Designing a nanobody against the bacterial ribonuclease P protein component

How can a binder cover exposed aromatic and aliphatic side chains while satisfying the charged and polar groups between them? That is the problem posed by this largely helical site on the protein component of bacterial ribonuclease P. Every structure and outcome here is computed, with no experimental measurement behind it.

Target sequence: MDETFSLPERIRKKKEFDHLYKKGKRYRGKYFNLIYLSSASSFSRMAVVVSKKVGSAVKRNKIKRWIRTLFRRNKHLFKNPFDIIIIVKKEILEASWLKLQDDYCAAVESISKNNSSQ

Starting nanobody: QVQLVESGGGLVQAGGSLRLSCAASGSVSSIYKMGWYRQAPGKERELVAAILVRRGNTYYADSVKGRFTISRDNAKNTVYLQMNSLKPEDTAVYYCAADLSTSPTEYWGQGTQVTVSS

Predicted starting complex, target first:
């Protein structure tokens, strides 16, 4: 059974988005950027943003499903809970699933190291 | 397609050891990550340990760190979970799972029962 991505794990409120955009740390990746902060929750939360410039509605929905799958399956890589906005770049259209998995896991490990060592 | 067959479960006294095996067959070259999950009655399935097949990186749940070791025999496409210093709290059905490198597909084994008596 796949792990779930439930309502409490979603960042939905405008105030939460605004807070992250204003105060969040940044990670720049090949296929996506992250905006992140340590979460007040006992679990990580996520939002995925795919602009219309990336592609058609069908392509954007597929990309959202990919990113949500990566979040669900890799929650264990977070050494502490994070609130994360994942901003997808158009380069993702050229990504293999393998490359996307590797880059996602590397990103999560990177933000965990930067936060835990301070 | 990938098939996963678990073995090695059983009844053991607290403080004892068991070794679980998960043999993978089929399109095994496409496996990205293998892991062990467990589910106790009335509880949600939780990740116990995972290994990235090519990179060799491992992960352990906090509750099993120092007691359980995940390893892989690449030649046999088999993943092992060495479980030492077993506690009654480790009683669960243990499932093997594999994530693919080629697509978001995930495969699961049938599960093997581990029962730890006090």
């Amino acid at each position: 059974m796949d792990e779930t991505f439930s309502l409490p794990e979603r960042i939905r409120k405008k105030k939460e988005f605004d807070h992250l955009y204003k105060k969040g740390k940044r990670y720049r990746g090949k296929y996506f950027n992250l905006i992140y902060l340590s979460s007040a929750s006992s679990f990580s939360r996520m939002a995925v943003v795919v602009s219309k410039k990336v592609g058609s509605a069908v392509k954007r929905n597929k990309i959202k499903r990919w990113i949500r799958t990566l979040f669900r399956r890799n929650k264990h890589l977070f050494k502490n809970p994070f609130d994360i906005i994942i901003i997808v770049k158009k380069e993702i259209l050229e990504a293999s699933w393998l490359k996307l998995q590797d880059d996602y896991c590397a990103a999560v490990e990177s933000i965990s190291k930067n936060n835990s060592s301070q | 397609q990938v098939q996963l067959v678990e073995s090695g479960g059983g009844l053991v006294q607290a403080g004892g050891s068991l070794r679980l095996s998960c043999a993978a067959s089929g399109s095994v070259s496409s496996i990205y990550k293998m892991g062990w999950y467990r589910q106790a009655p009335g509880k949600e399935r939780e990740l116990v340990a995972a290994i990235l097949v090519r990179r060799g990186n491992t992960y352990y749940a906090d509750s099993v760190k120092g007691r359980f070791t995940i390893s892989r025999d690449n030649a046999k496409n088999t993943v092992y979970l060495q479980m030492n210093s077993l506690k009654p709290e480790d009683t669960a059905v243990y499932y093997c799972a594999a994530d693919l490198s080629t697509s978001p597909t995930e495969y699961w084994g049938q599960g093997t029962q581990v029962t730890v008596s006090s």

Numbering runs sequentially along each chain rather than following an antibody scheme. Residues belong to the binder unless assigned to the target.

Initially, Y32 in CDR1 meets target L98, Q101 and D102, while L47 and Y59 rest against target H76. CDR3 runs past target R73, W97, L98 and Q101. Each step modifies the current lead, the best design so far, and is compared with it.

1. Does Y32G+T102V leave the target bound more firmly than the starting design does? Result: No, far less firmly, the prediction says. Y32 had nestled against target L98, Q101 and D102, hydrogen-bonding to the last, while T102 only grazed target W97. The variant cannot be placed reliably. Losing the ring is a plausible cause, though neither replacement is isolated.

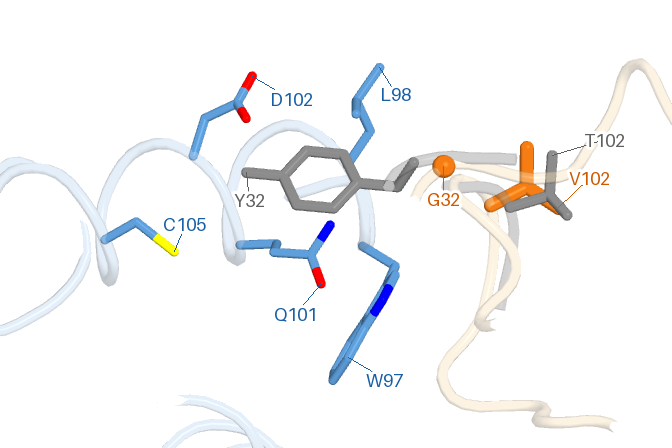
Y32G+T102V near target W97, L98, Q101 and D102, with old side chains gray, new ones orange and target residues blue. Throughout, dashed lines are the polar contacts of just the one model drawn; the discussion ignores those that don't recur across predictions.

2. Does V28T+E106Q damage the interface? Result: No, predicted binding benefits, and this becomes the current lead. Position 28 makes no lasting contact either way. Q106 still leans on target R73, giving up glutamate's salt bridge to it but removing a negative charge near target D2. K33 loses its hydrogen bond to target N74. Reduced repulsion may outweigh these losses, though V28T could also contribute.

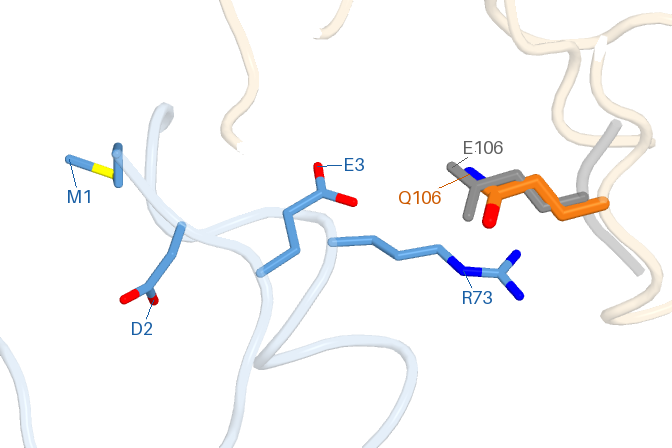
E106Q beside target D2, E3 and R73.

3. Consider S101A+P104Y. Does it raise, lower or preserve binding? Result: It lowers predicted binding. A101 keeps the backbone hydrogen bond to target L98 but loses serine's snug fit there. Y104 retains proline's contacts with target R73 and W97, reaches target W66 and hydrogen-bonds to target R65. R54 also gains a salt bridge to target D102, so the contacts alone do not explain the decline.

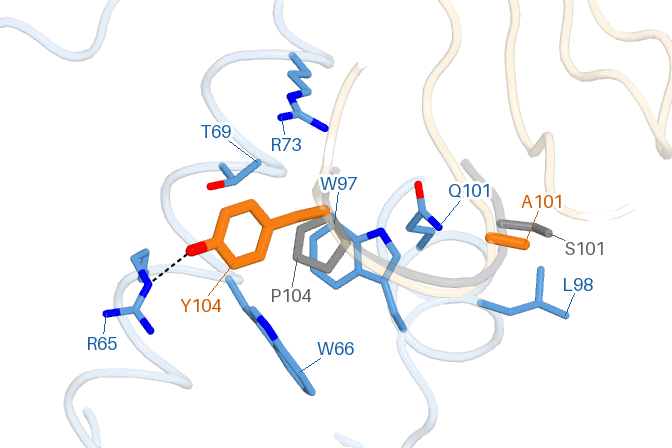
S101A+P104Y among target R65, W66, R73, W97 and L98.

4. Is the target held more firmly with Y32L? Result: No, the modelled grip is far weaker. Tyrosine lay against target L98 and Q101 and hydrogen-bonded to target D102; leucine yields no dependable binding arrangement. Hydrophobicity alone seems a poor substitute for a flat ring with a polar tip.

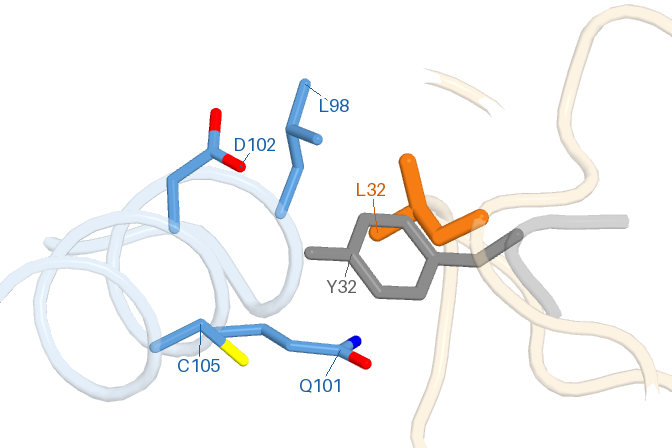
Y32L facing target L98, Q101 and D102.

5. Does R55G+L100F harm the interface? Result: Yes, binding is expected to suffer. Glycine removes arginine's faint contact with target D102, while F100 preserves the backbone hydrogen bond to target Q101. K33 regains its bond to target N74, but S101 loses its close fit against target L98. That loosening may matter, and either replacement could be responsible.

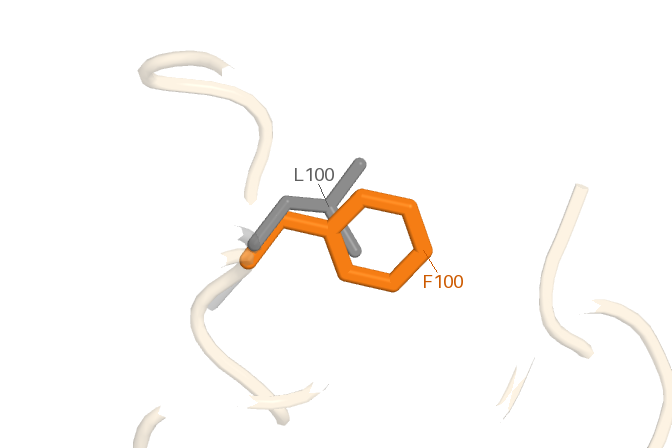
L100F, with no target residue close enough to draw.

6. Does T102F+P104F raise, lower or preserve binding? Result: It sharply lowers computed binding. T102 had brushed target W97, and P104 sat against that ring while its backbone bonded to target R73. No trustworthy complex emerges with the phenylalanines, which may crowd or reshape the loop.

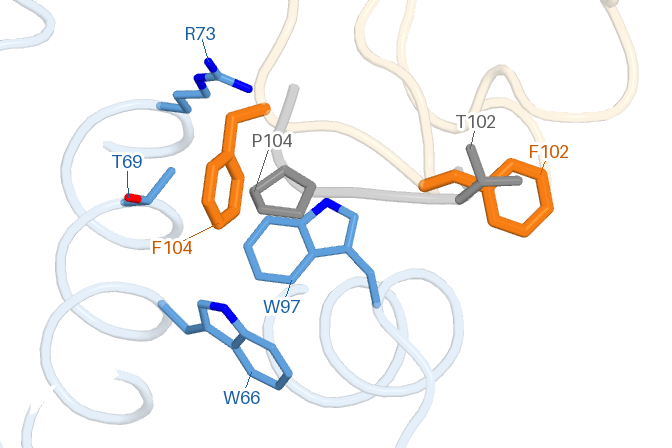
T102F+P104F near target W66, R73 and W97.

7. Does S103W give a firmer hold than the current lead? Result: No, the predicted hold is weaker. Serine and tryptophan both hydrogen-bond through the backbone to target W97, so the contacts leave the loss unexplained. The large ring gains no steady partner.

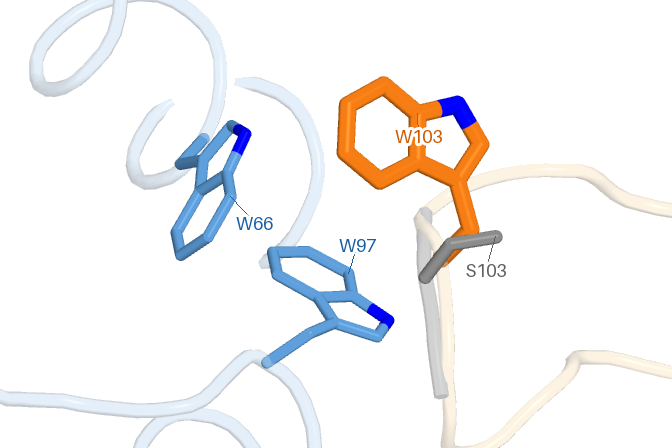
S103W beside target W66 and W97.

8. Does Y59A damage the interface? Result: No, modelled binding holds about level, and the current lead stays. Alanine still meets target H76 and also touches target L77, while R45 settles against target M1 and L52 against target C105. The tyrosine ring appears dispensable, perhaps because the interface adjusts around its absence.

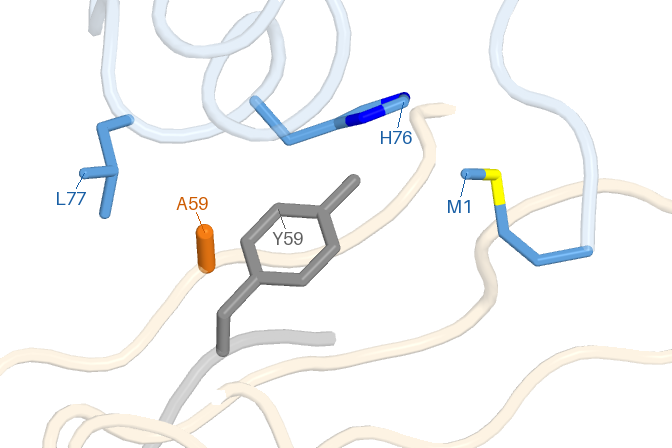
Y59A with target M1, H76 and L77.

9. Consider Y32T. Does binding rise, fall or hold? Result: It is predicted to fall. Threonine hydrogen-bonds to target Q101 but surrenders tyrosine's fit against target L98 and Q101 and its bond to target D102. It is probably too short to span the same patch.

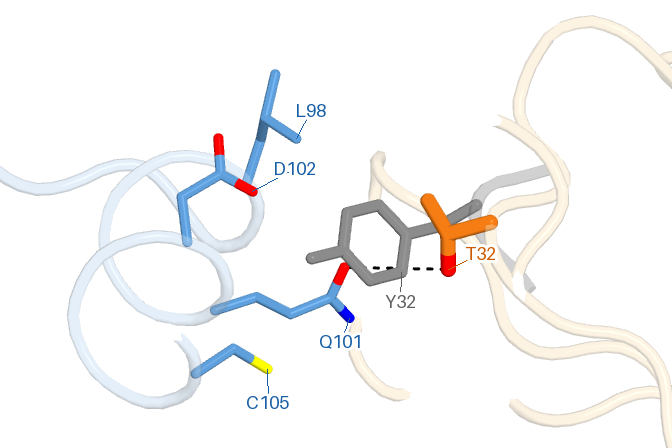
Y32T near target L98, Q101 and D102.

10. Does Y32H+T102S secure the target more firmly? Result: No, less firmly in the prediction. Histidine lies against target Q101 but lacks tyrosine's contacts with target L98 and D102. S102 skims target W97 as threonine did, and S101 loses its close fit with target L98. A smaller ring may be insufficient, though T102S could share responsibility.

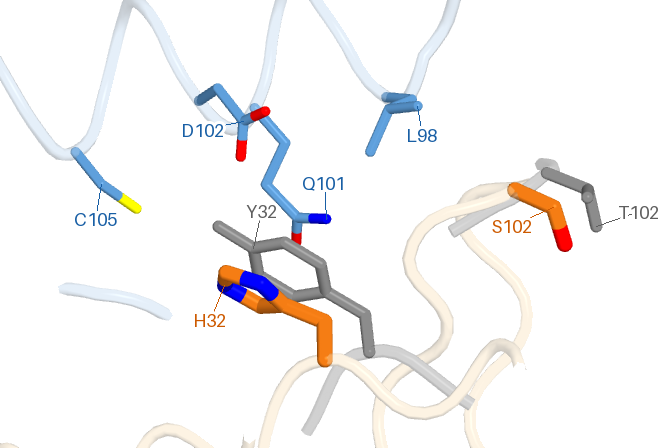
Y32H+T102S with target L98, Q101 and D102.

11. Does M34V impair the interface? Result: No, binding is expected to improve, and V34 joins the current lead. Neither methionine nor valine steadily touches the target, so contacts offer no explanation. This position usually points into a nanobody's core, where valine might support CDR1 differently.

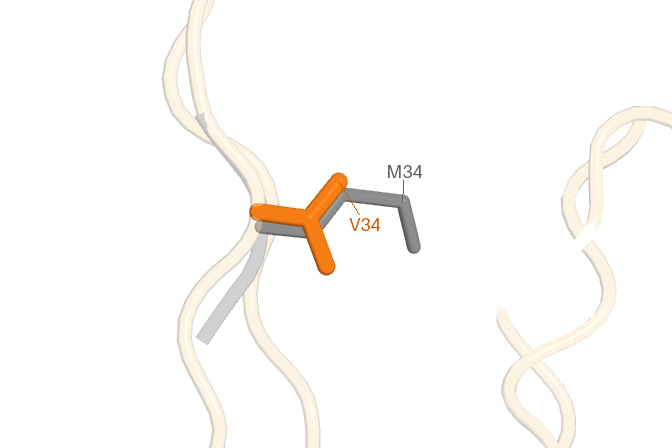
M34V, with no target residue near enough to show.

12. Does Q106A raise, lower or preserve binding? Result: It lowers predicted binding. Glutamine rested along target R73, which alanine scarcely reaches. D99 gains a salt bridge to that arginine and E44 no longer sits near the like charge of target D2, but these changes apparently cannot repay the lost side-chain contact.

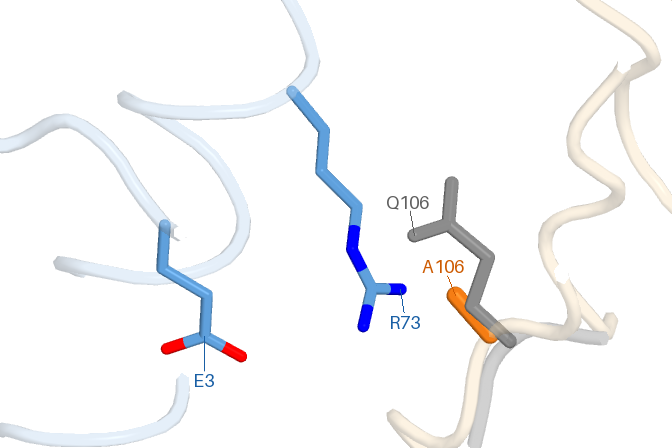
Q106A beside target E3 and R73.

13. Is the target bound more tightly with P104W? Result: No, computed binding is far weaker. Tryptophan keeps the contact with target W97 and the backbone bond to target R73, and additionally meets target R65 and T69. Since wider contact does not help, proline's compact shape or backbone constraint may be what matters.

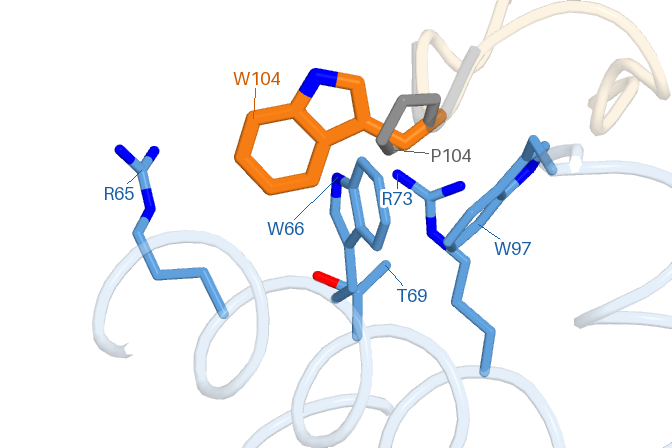
P104W among target R65, T69, R73 and W97.

14. Does L52F+L100T damage the interface? Result: No, predicted binding benefits, and both replacements enter the current lead. Where L52 had no steady partner, F52 covers target L77 and C105. T100 keeps leucine's backbone bonds to target W97 and Q101, and D99 gains a salt bridge to target R73. A ring plausibly suits that nonpolar patch, but neither replacement is tested alone.

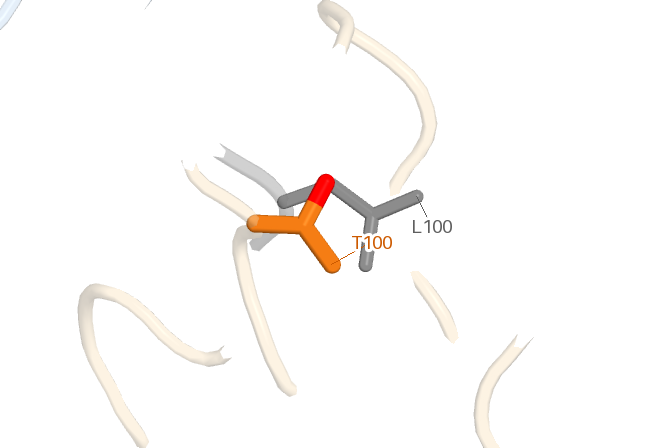
L100T, with no target residue within drawing distance.

15. Consider R54E. Does it strengthen, weaken or preserve binding? Result: It roughly preserves modelled binding and is not carried forward. Arginine's glancing contact with target L98 disappears, as does the backbone bond from T100 to target Q101. Tolerance of a charge reversal suggests that position 54 is peripheral.

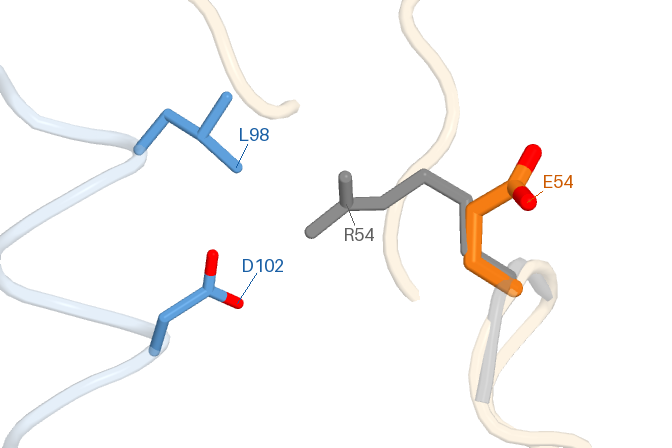
R54E near target L98 and D102.

16. Does S103V+P104K tighten the hold on the target? Result: No, the predicted hold is much weaker. The backbone bonds to target W97 and R73 survive, and lysine lies against target W66 as well as W97. The contacts do not explain the drop, but it fits the other losses that accompany removing proline.

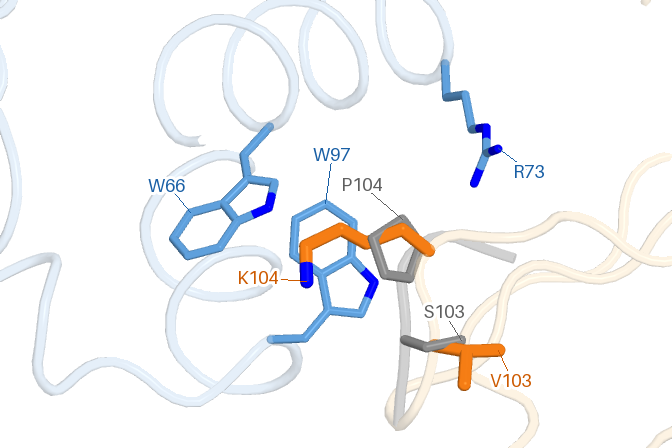
S103V+P104K beside target W66, R73 and W97.

17. Does S103Y harm the interface? Result: Yes, computed binding suffers. Tyrosine spreads over target W66, T69 and W97 but forfeits serine's backbone bond to the last. Also lost are the backbone bonds from T100 to target W97 and from S101 to target L98, and the D99 salt bridge to target R73. Accommodating the ring may displace CDR3.

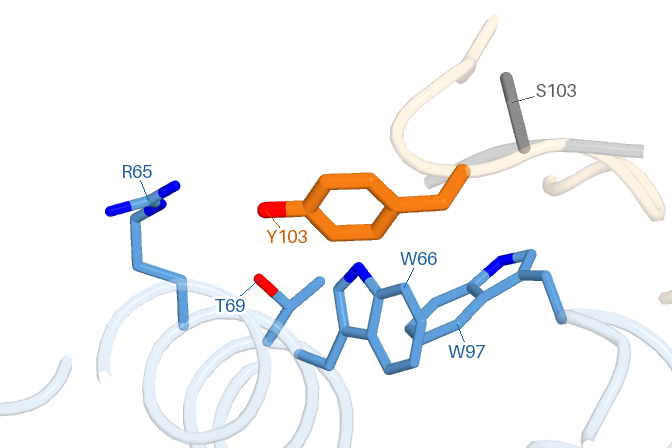
S103Y among target W66, T69 and W97.

The best design comes from step 14, carries V28T+M34V+L52F+L100T+E106Q, and is predicted to bind far better than the start, with a confidently modelled interface.

Final sequence: QVQLVESGGGLVQAGGSLRLSCAASGSTSSIYKVGWYRQAPGKERELVAAIFVRRGNTYYADSVKGRFTISRDNAKNTVYLQMNSLKPEDTAVYYCAADTSTSPTQYWGQGTQVTVSS

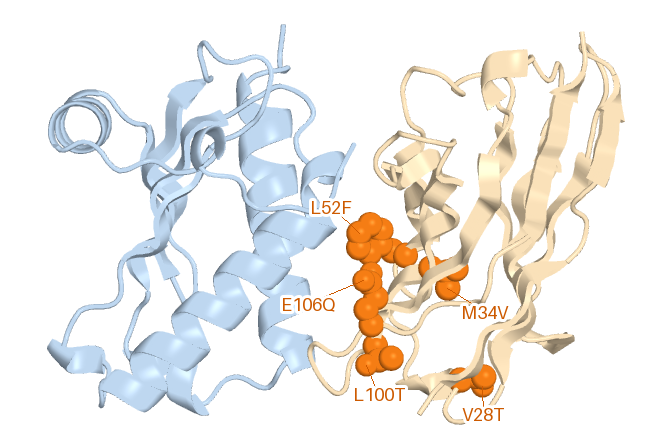
The whole final complex, with the target pale blue, the binder pale orange and side chains that differ from the start as orange spheres.

What does this target want from a binder? The predictions favor tyrosine at 32, with its ring against target L98 and Q101 and a hydrogen bond to target D102. They favor a CDR3 whose backbone bonds to target R73, W97, L98 and Q101, with a small serine at 103 and proline at 104. Beside target R73, the preferred design has acidic D99 for a salt bridge and neutral Q106, long enough for contact without repelling target D2.

The favored combination also places aromatic F52 over target L77 and C105, introduced together with T100, and includes V34, whose benefit appears indirect. Positions 54 and 59 tolerate the replacements tried. The predictions argue against shrinking Y32 or Q106, replacing P104, or putting a large ring at 103, even when the new side chain touches more of the target.